Mutating a helical minibinder against HI_1544

A loop tryptophan, with another right beside it, marks the binding site on HI_1544, an uncharacterized NAD(P)H oxidoreductase from Haemophilus influenzae.

Target sequence: MNHLIIFAHPNSVRSFGRAIANRIEQISQENGVNVFFRDLYEMNFNPILSHEELQNANNGIIPEDIQQEHDFILQADLITLVYPLWWMGFPAILKGYLDRVLSHGFAYKTENGESVGLLKNKQMQQFITIGSNVDKYKEFGVDKSLNHCLINGLFNYCGIENVEFELFGDIHLIDDKARKAMIELAAQKTQAKLTALLKEKE

Starting binder, 74 residues: DRERERLREYEREFERRLRDAERRYRATARALRRARESGDDEEEEAELAALLSELYNAMMDLRFMLILVRQRLR

Modelled complex:
Amino acid sequence: MNHLIIFAHPNSVRSFGRAIANRIEQISQENGVNVFFRDLYEMNFNPILSHEELQNANNGIIPEDIQQEHDFILQADLITLVYPLWWMGFPAILKGYLDRVLSHGFAYKTENGESVGLLKNKQMQQFITIGSNVDKYKEFGVDKSLNHCLINGLFNYCGIENVEFELFGDIHLIDDKARKAMIELAAQKTQAKLTALLKEKE
Amino acid sequence: DRERERLREYEREFERRLRDAERRYRATARALRRARESGDDEEEEAELAALLSELYNAMMDLRFMLILVRQRLR
């Protein structure tokens, strides 16, 4: 059982997202699950898909740094993304990770004019911090737009059909008790996923 | 009607919260500069930097929510 955590936040010392990522890593370790932790900012991950890389992919030539990420993804049973919502999207470094890693022939292929996802049987979570109120997002339909563009609408294309997400808002306004409750909610959702996956492997 | 009154209430709330976040952002930025200049307390510096990024995200997001409310009021 392997849990891949992909974390993106420029504050390498402290952030609410880091607290979530650390807590779900701990949950996996307590369940005897191996964790691959990818802190994209700390890794100084190169987010730029070059022209040369596109050409090399047609010949089956994959950069060494991308091959490493492919190996983590292939081994993973659960993939969790933890990031702040910036400009209604992924932070640029995380978007660049997806651009380079989820390539044709690895994450999807074309078959009879149709796109076919290749990452079947993977579970995914996204824990997303937002700057305002979650109930207002839902009232204005912003959560549905995000699901389409960043979550199920995106990762279903790769064959990952069971994508769960949670939005965490008003972080700048809440006290330590409320912050801890949100972190424990992420822990509870992660525990539920691991419990279900461990039963399936029996 | 009730929908428009509710939207106007939301607009006022978001404007208040945005003004608050902007004030706190400026104050936090000043405190962080001072903490970095002194170098005396790395824990305080880290806490201020974390709060600054949260306030930045709040301002950006509240501005977006104001656009959505105002579009519906038109």

All structures and binding outcomes here are predictions, and none is measured. Each variant mutates the reference, meaning the best binder so far, and is compared with it.

1. Does R6->Y + M60->I strengthen binding? Binder R6 forms a salt bridge with target E139, and M60 rests against target W86 and W87. Result: No, predicted binding gets weaker. Y6 finds no lasting partner and I60 keeps only W87, so either loss may contribute.

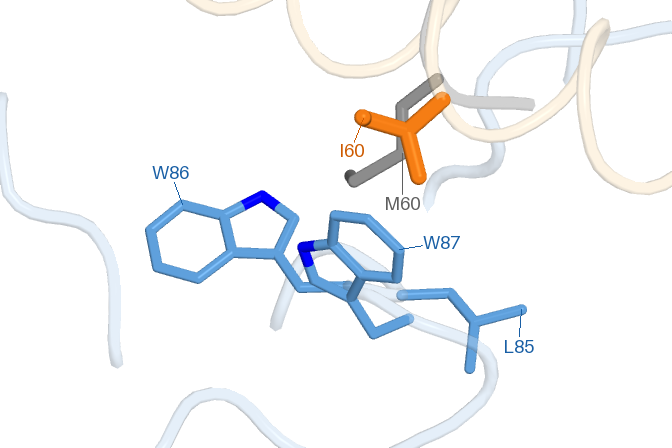
M60->I near target L85, W86 and W87, with the old side chain gray, the new orange and target residues blue. Each close-up shows one of several predicted models, with close polar atoms joined by dashes; the text follows the consensus of the predictions, so the two can differ.

2. Verdict on A46->T + D61->T? Binder A46 grazes target V13 and R14, while D61 hydrogen-bonds to target Y137 and the G131 and S132 backbone. Result: Predicted to be strongly detrimental. No reliable bound arrangement emerges. Branched, neutral threonine may be a poor substitute for the carboxylate, though neither mutation is tested alone.

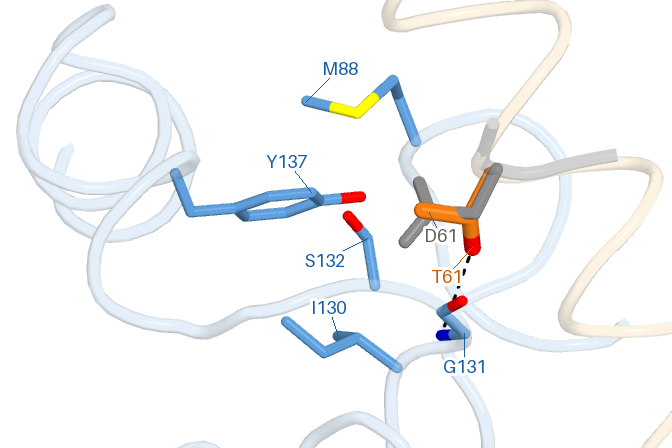
D61->T near target G131, S132 and Y137.

3. Is A49->N + E54->W predicted to strengthen or weaken binding? Binder A49 brushes target N11; E54 lies against target I171 and H172 and pairs with R179. Result: Predicted to weaken it. N49 adds little, and W54 touches E54's partners without the salt bridge, suggesting that bulk cannot replace charge.

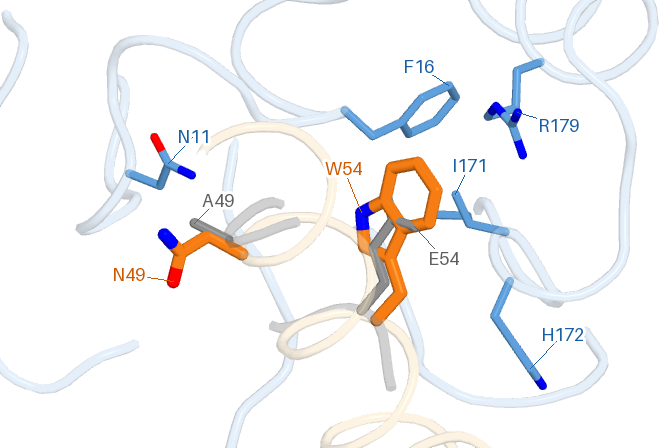
A49->N + E54->W near target N11, I171, H172 and R179.

4. Does E54->N + V69->L strengthen binding? Binder E54 pairs with target R179, and V69 touches target F140. Result: No, predicted binding gets weaker. L69 keeps its contact, but N54 lacks the salt bridge, again a plausible cost. Binder Y10 also loses target E139 and F140.

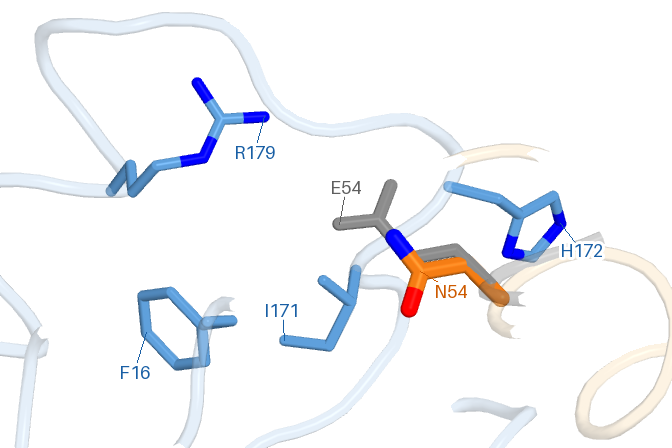
E54->N near target I171, H172 and R179.

5. Verdict on Y56->W + M60->Q? Binder Y56 has no consistent contact, and M60 meets target W86 and W87. Result: Predicted to be beneficial, making this the reference. W56 reaches W86, Q60 retains W87, and binder N57 and A46 gain hydrogen bonds to the target's L85 backbone and N11, respectively. The larger ring plausibly buries more aromatic surface.

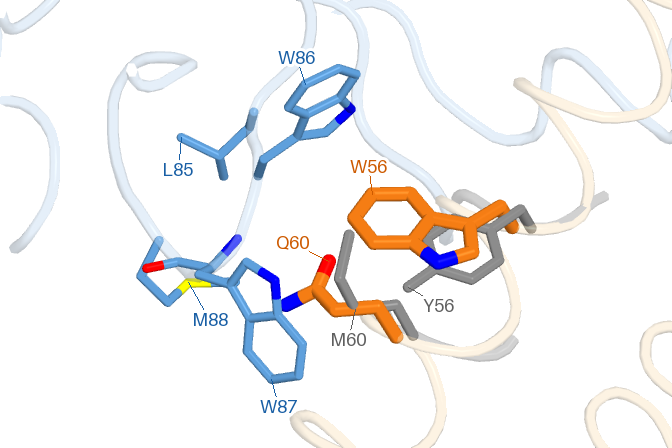
Y56->W + M60->Q near target W86 and W87.

6. Is Q60->S + R72->F predicted to strengthen or weaken binding? Binder Q60 contacts target W87, and R72 leans on target F140, hydrogen-bonding to its backbone. Result: Predicted to weaken it. S60 hardly reaches W87, while F72 touches F140 without the bond. These losses may matter, as may the vanished hydrogen bonds of binder A46 and N57.

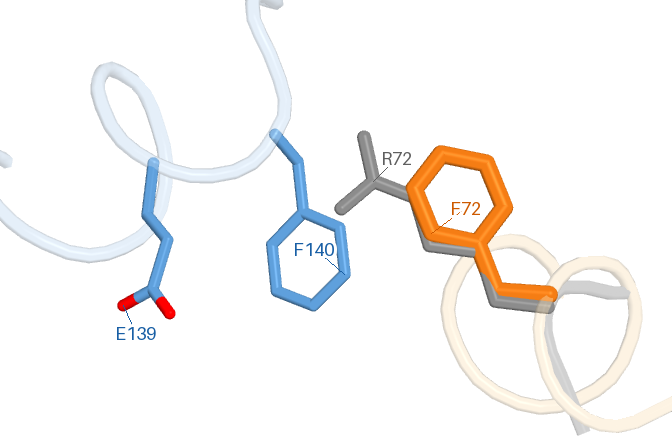
R72->F near target E139 and F140.

7. Does A46->L + D61->V strengthen binding? Binder A46 touches target R14 and bonds through its backbone to N11; D61 hydrogen-bonds to target G131, S132 and Y137. Result: No, predicted binding gets far weaker. The binder cannot be placed with confidence. Valine's side chain cannot hydrogen-bond, a likely cause, although the bulkier L46 could contribute.

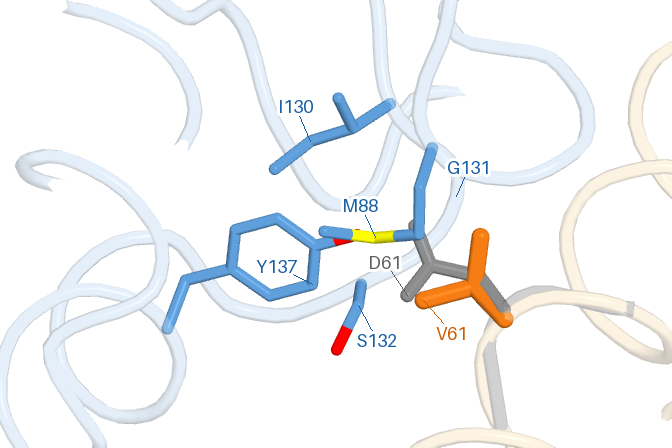
D61->V near target G131, S132 and Y137.

8. Verdict on R17->F + F64->M? Binder R17 skims target L173, and F64 covers target M88 and V142. Result: Predicted to be neutral, so the reference stays. F17 has no stable contact and M64 keeps M88, suggesting that another hydrophobic side chain can serve at 64.

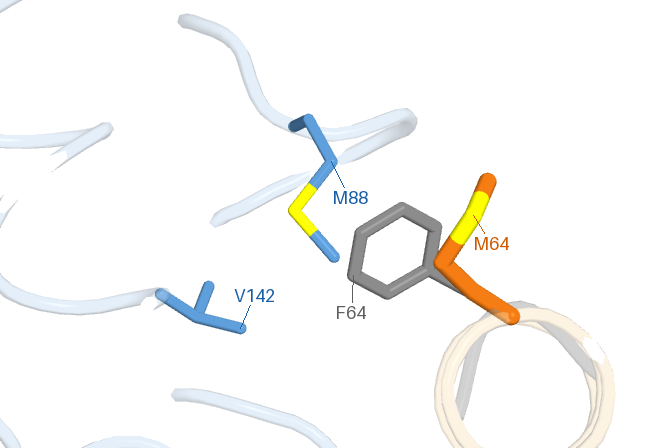
F64->M near target M88 and V142.

9. Is A46->E + R72->M predicted to strengthen or weaken binding? Binder A46 contacts target N11 and R14, and R72 bonds to the target's F140 backbone. Result: Predicted to weaken it. E46 gains a salt bridge with R14, but M72 lacks the F140 hydrogen bond and binder N57 trades target L85 for W86. The losses may outweigh the gains.

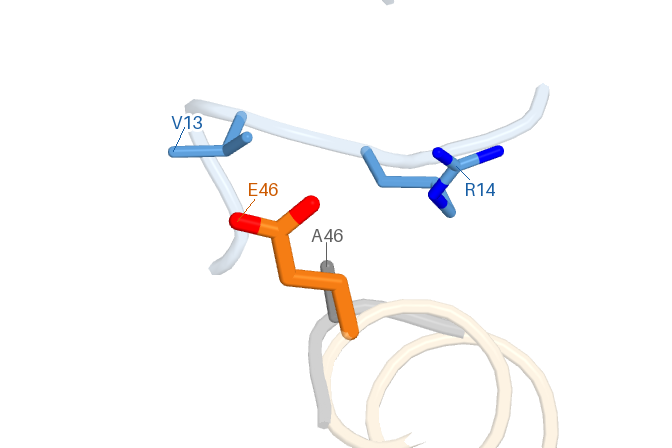
A46->E near target V13 and R14.

10. Does Y10->D + N57->Q strengthen binding? Binder Y10 contacts target K136, E139 and F140, and N57 bonds to the target's L85 backbone. Result: Yes, predicted binding strengthens, and this becomes the reference. Q57 adds a bond to the target's T129 backbone and nestles against W86, I130 and G131, probably thanks to its extra methylene. D10 pairs with K136, which may also help, despite sitting near negatively charged E139.

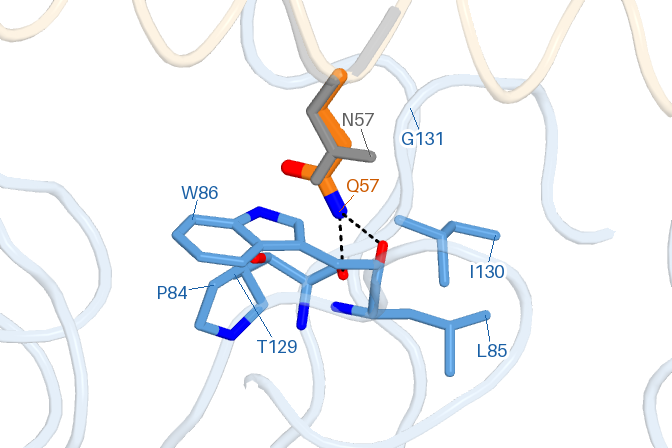
N57->Q near target L85, W86, T129, I130 and G131.

11. Verdict on R17->L + D61->S? Binder R17 grazes target L173, and D61 bonds to target G131, S132 and Y137. Result: Probably detrimental in the prediction. L17 has no lasting contact. S61 keeps bonds to G131 and Y137 but loses S132, so a hydroxyl may only partly replace the carboxylate.

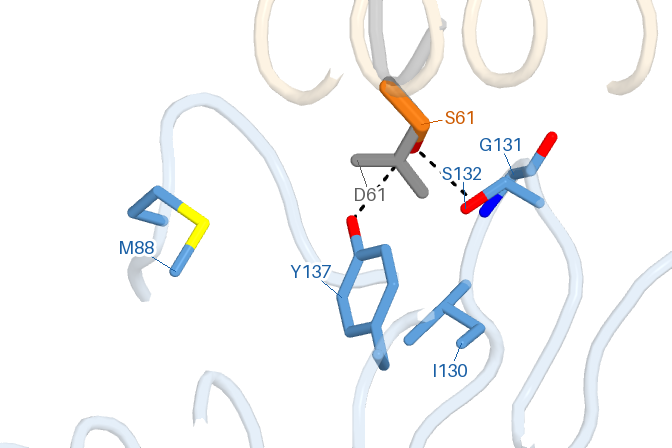
D61->S near target G131, S132 and Y137.

12. Is R17->K + Q60->M predicted to strengthen or weaken binding? Binder R17 brushes target L173, and Q60 touches target W87 and bonds to its backbone. Result: Neither; predicted binding stays about the same, and the reference stands. K17 lacks a regular partner, while M60 contacts target W86 and W87. This hints that W56 matters more than Q60 in variant 5.

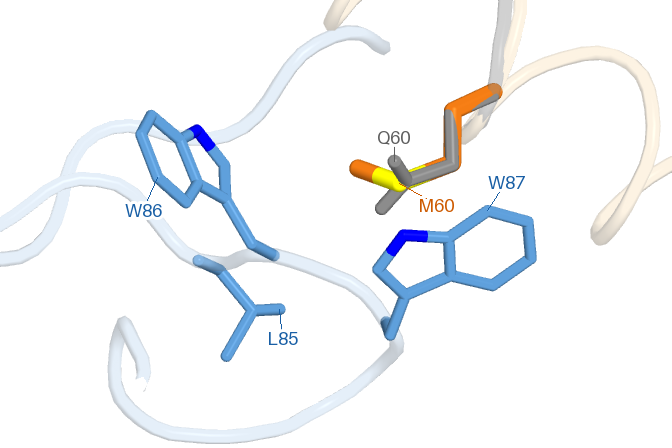
Q60->M near target L85, W86 and W87.

13. Does A50->E + L62->Y strengthen binding? Binder A50 sits against target R14, and L62 just reaches target S132. Result: Yes, predicted binding strengthens slightly, giving a new reference. E50 forms salt bridges with target R14 and R179 and bonds to the F16 backbone. Y62 rests on target S132 and hydrogen-bonds to H172. Either set of polar contacts could explain the gain.

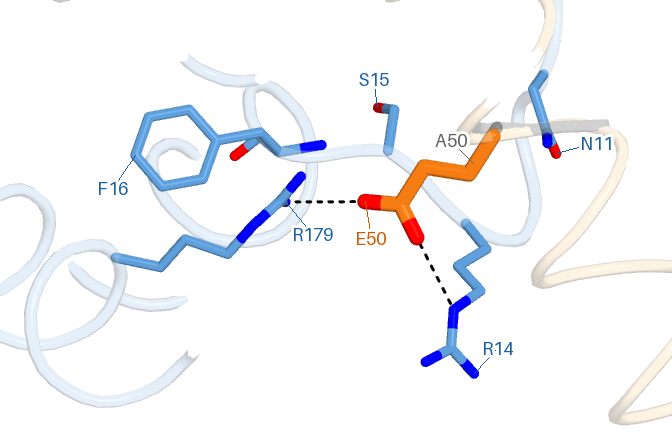
A50->E near target R14, S15, F16 and R179.

14. Verdict on Q57->D + Q71->E? Binder Q57 bonds to the backbone of target L85 and T129, while Q71 has no persistent contact. Result: Predicted to be detrimental. D57 bonds only to target W86, and E71 remains unengaged. Aspartate is shorter and lacks the amide's hydrogen donor, which likely costs the backbone bonds.

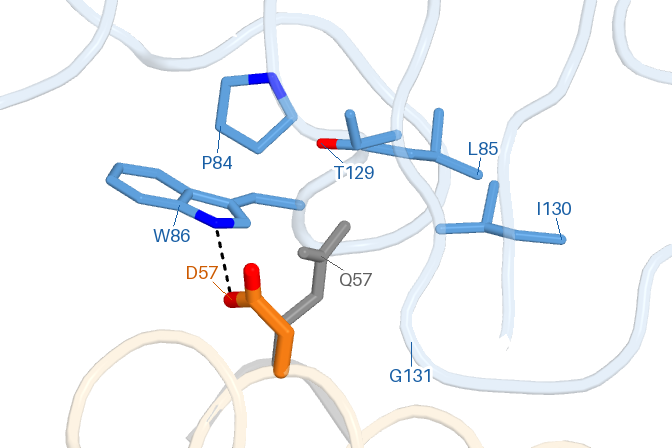
Q57->D near target L85, W86 and T129.

15. Is E50->F + Y62->L predicted to strengthen or weaken binding? Binder E50 pairs with target R14 and R179, and Y62 bonds to target H172. Result: Predicted to weaken it. F50 lies against target H9, R14, S15 and F16, L62 loses H172, and binder D61 loses some contacts. Nonpolar packing apparently fails to repay the lost polar interactions.

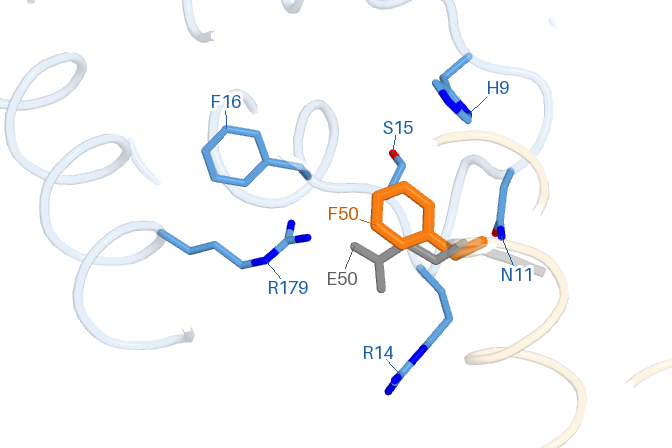
E50->F near target H9, R14, F16 and R179.

16. Does F14->Y + A49->D strengthen binding? Binder F14 rests on target K136, and A49 skims target N11. Result: No, predicted binding stays about the same, leaving the reference unchanged. D49 hydrogen-bonds to N11 while Y14 only grazes K136; the effects may cancel or simply be small.

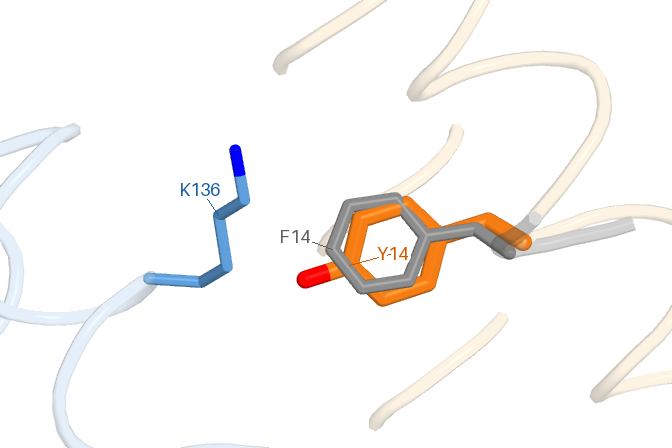
F14->Y near target K136.

17. Verdict on Q57->W + D61->S? Binder Q57 bonds to target L85 and T129, and D61 to target G131, S132 and Y137. Result: Predicted to be strongly detrimental. W57 lies on target W86 and W87 without backbone bonds, S61 bonds only to G131, and binder E50 loses its salt bridge with target R179. Disturbing neighbouring polar anchors together probably compounds the damage.

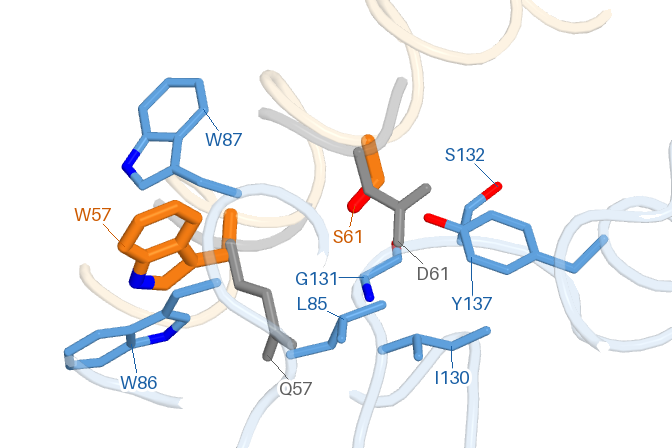
Q57->W + D61->S near target W86, W87, G131 and S132.

18. Is A46->R + F64->Y predicted to strengthen or weaken binding? Binder A46 touches target R14, and F64 touches target M88. Result: Neither; predicted binding stays about the same, so neither mutation is kept. Both contacts persist and Y64 adds target V142, suggesting that these positions have room for larger side chains.

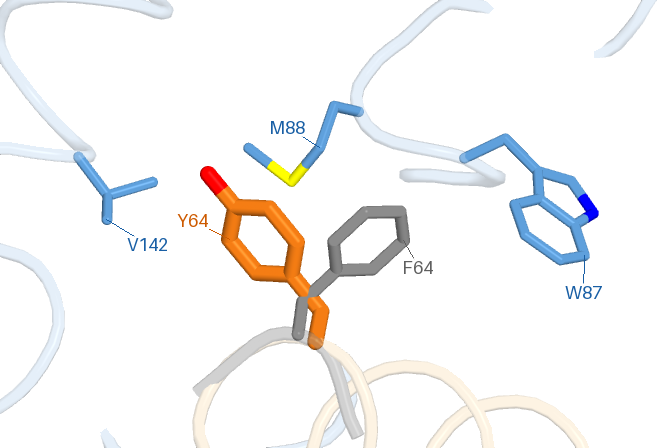
F64->Y near target W87, M88 and V142.

The best design is variant 13, which carries Y10->D + A50->E + Y56->W + N57->Q + M60->Q + L62->Y. It is predicted to bind far better than the start, with a confidently modelled interface.

Final sequence: DRERERLREDEREFERRLRDAERRYRATARALRRARESGDDEEEEAELAELLSELWQAMQDYRFMLILVRQRLR

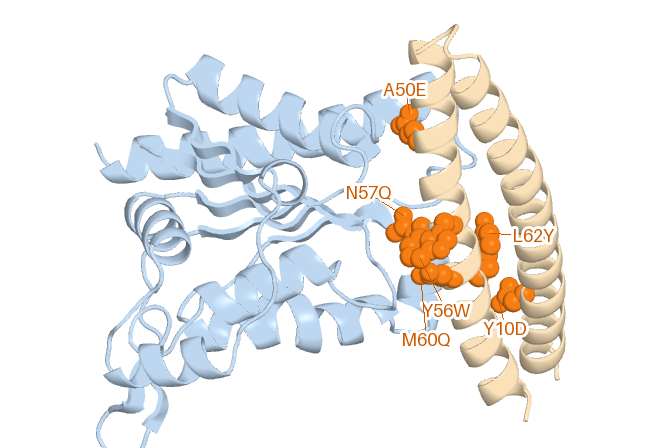
The final complex, with the target pale blue, the binder pale orange and side chains that differ from the start as orange spheres.

The predictions favor a polar center on the binder's second helix: glutamine at 57 to reach the target's L85 and T129 backbone, and aspartate at 61 for target G131, S132 and Y137. They also favor glutamates at 50 and 54 facing the target's R14 and R179 patch, tryptophan at 56 against target W86, and tyrosine at 62 beside target H172. Binder L7, M65, L68 and V69 give target F140 hydrophobic cover, with R72 alongside, and D10 pairs with target K136.

Binder position 17 appears tolerant, 60 accepts glutamine or methionine, and 64 accepts an aromatic ring or methionine. Because mutations come in pairs, each assignment is an inference. The predictions argue against threonine, valine or serine at 61, aspartate or tryptophan at 57, removing the charge at 50 or 54, and making 72 nonpolar.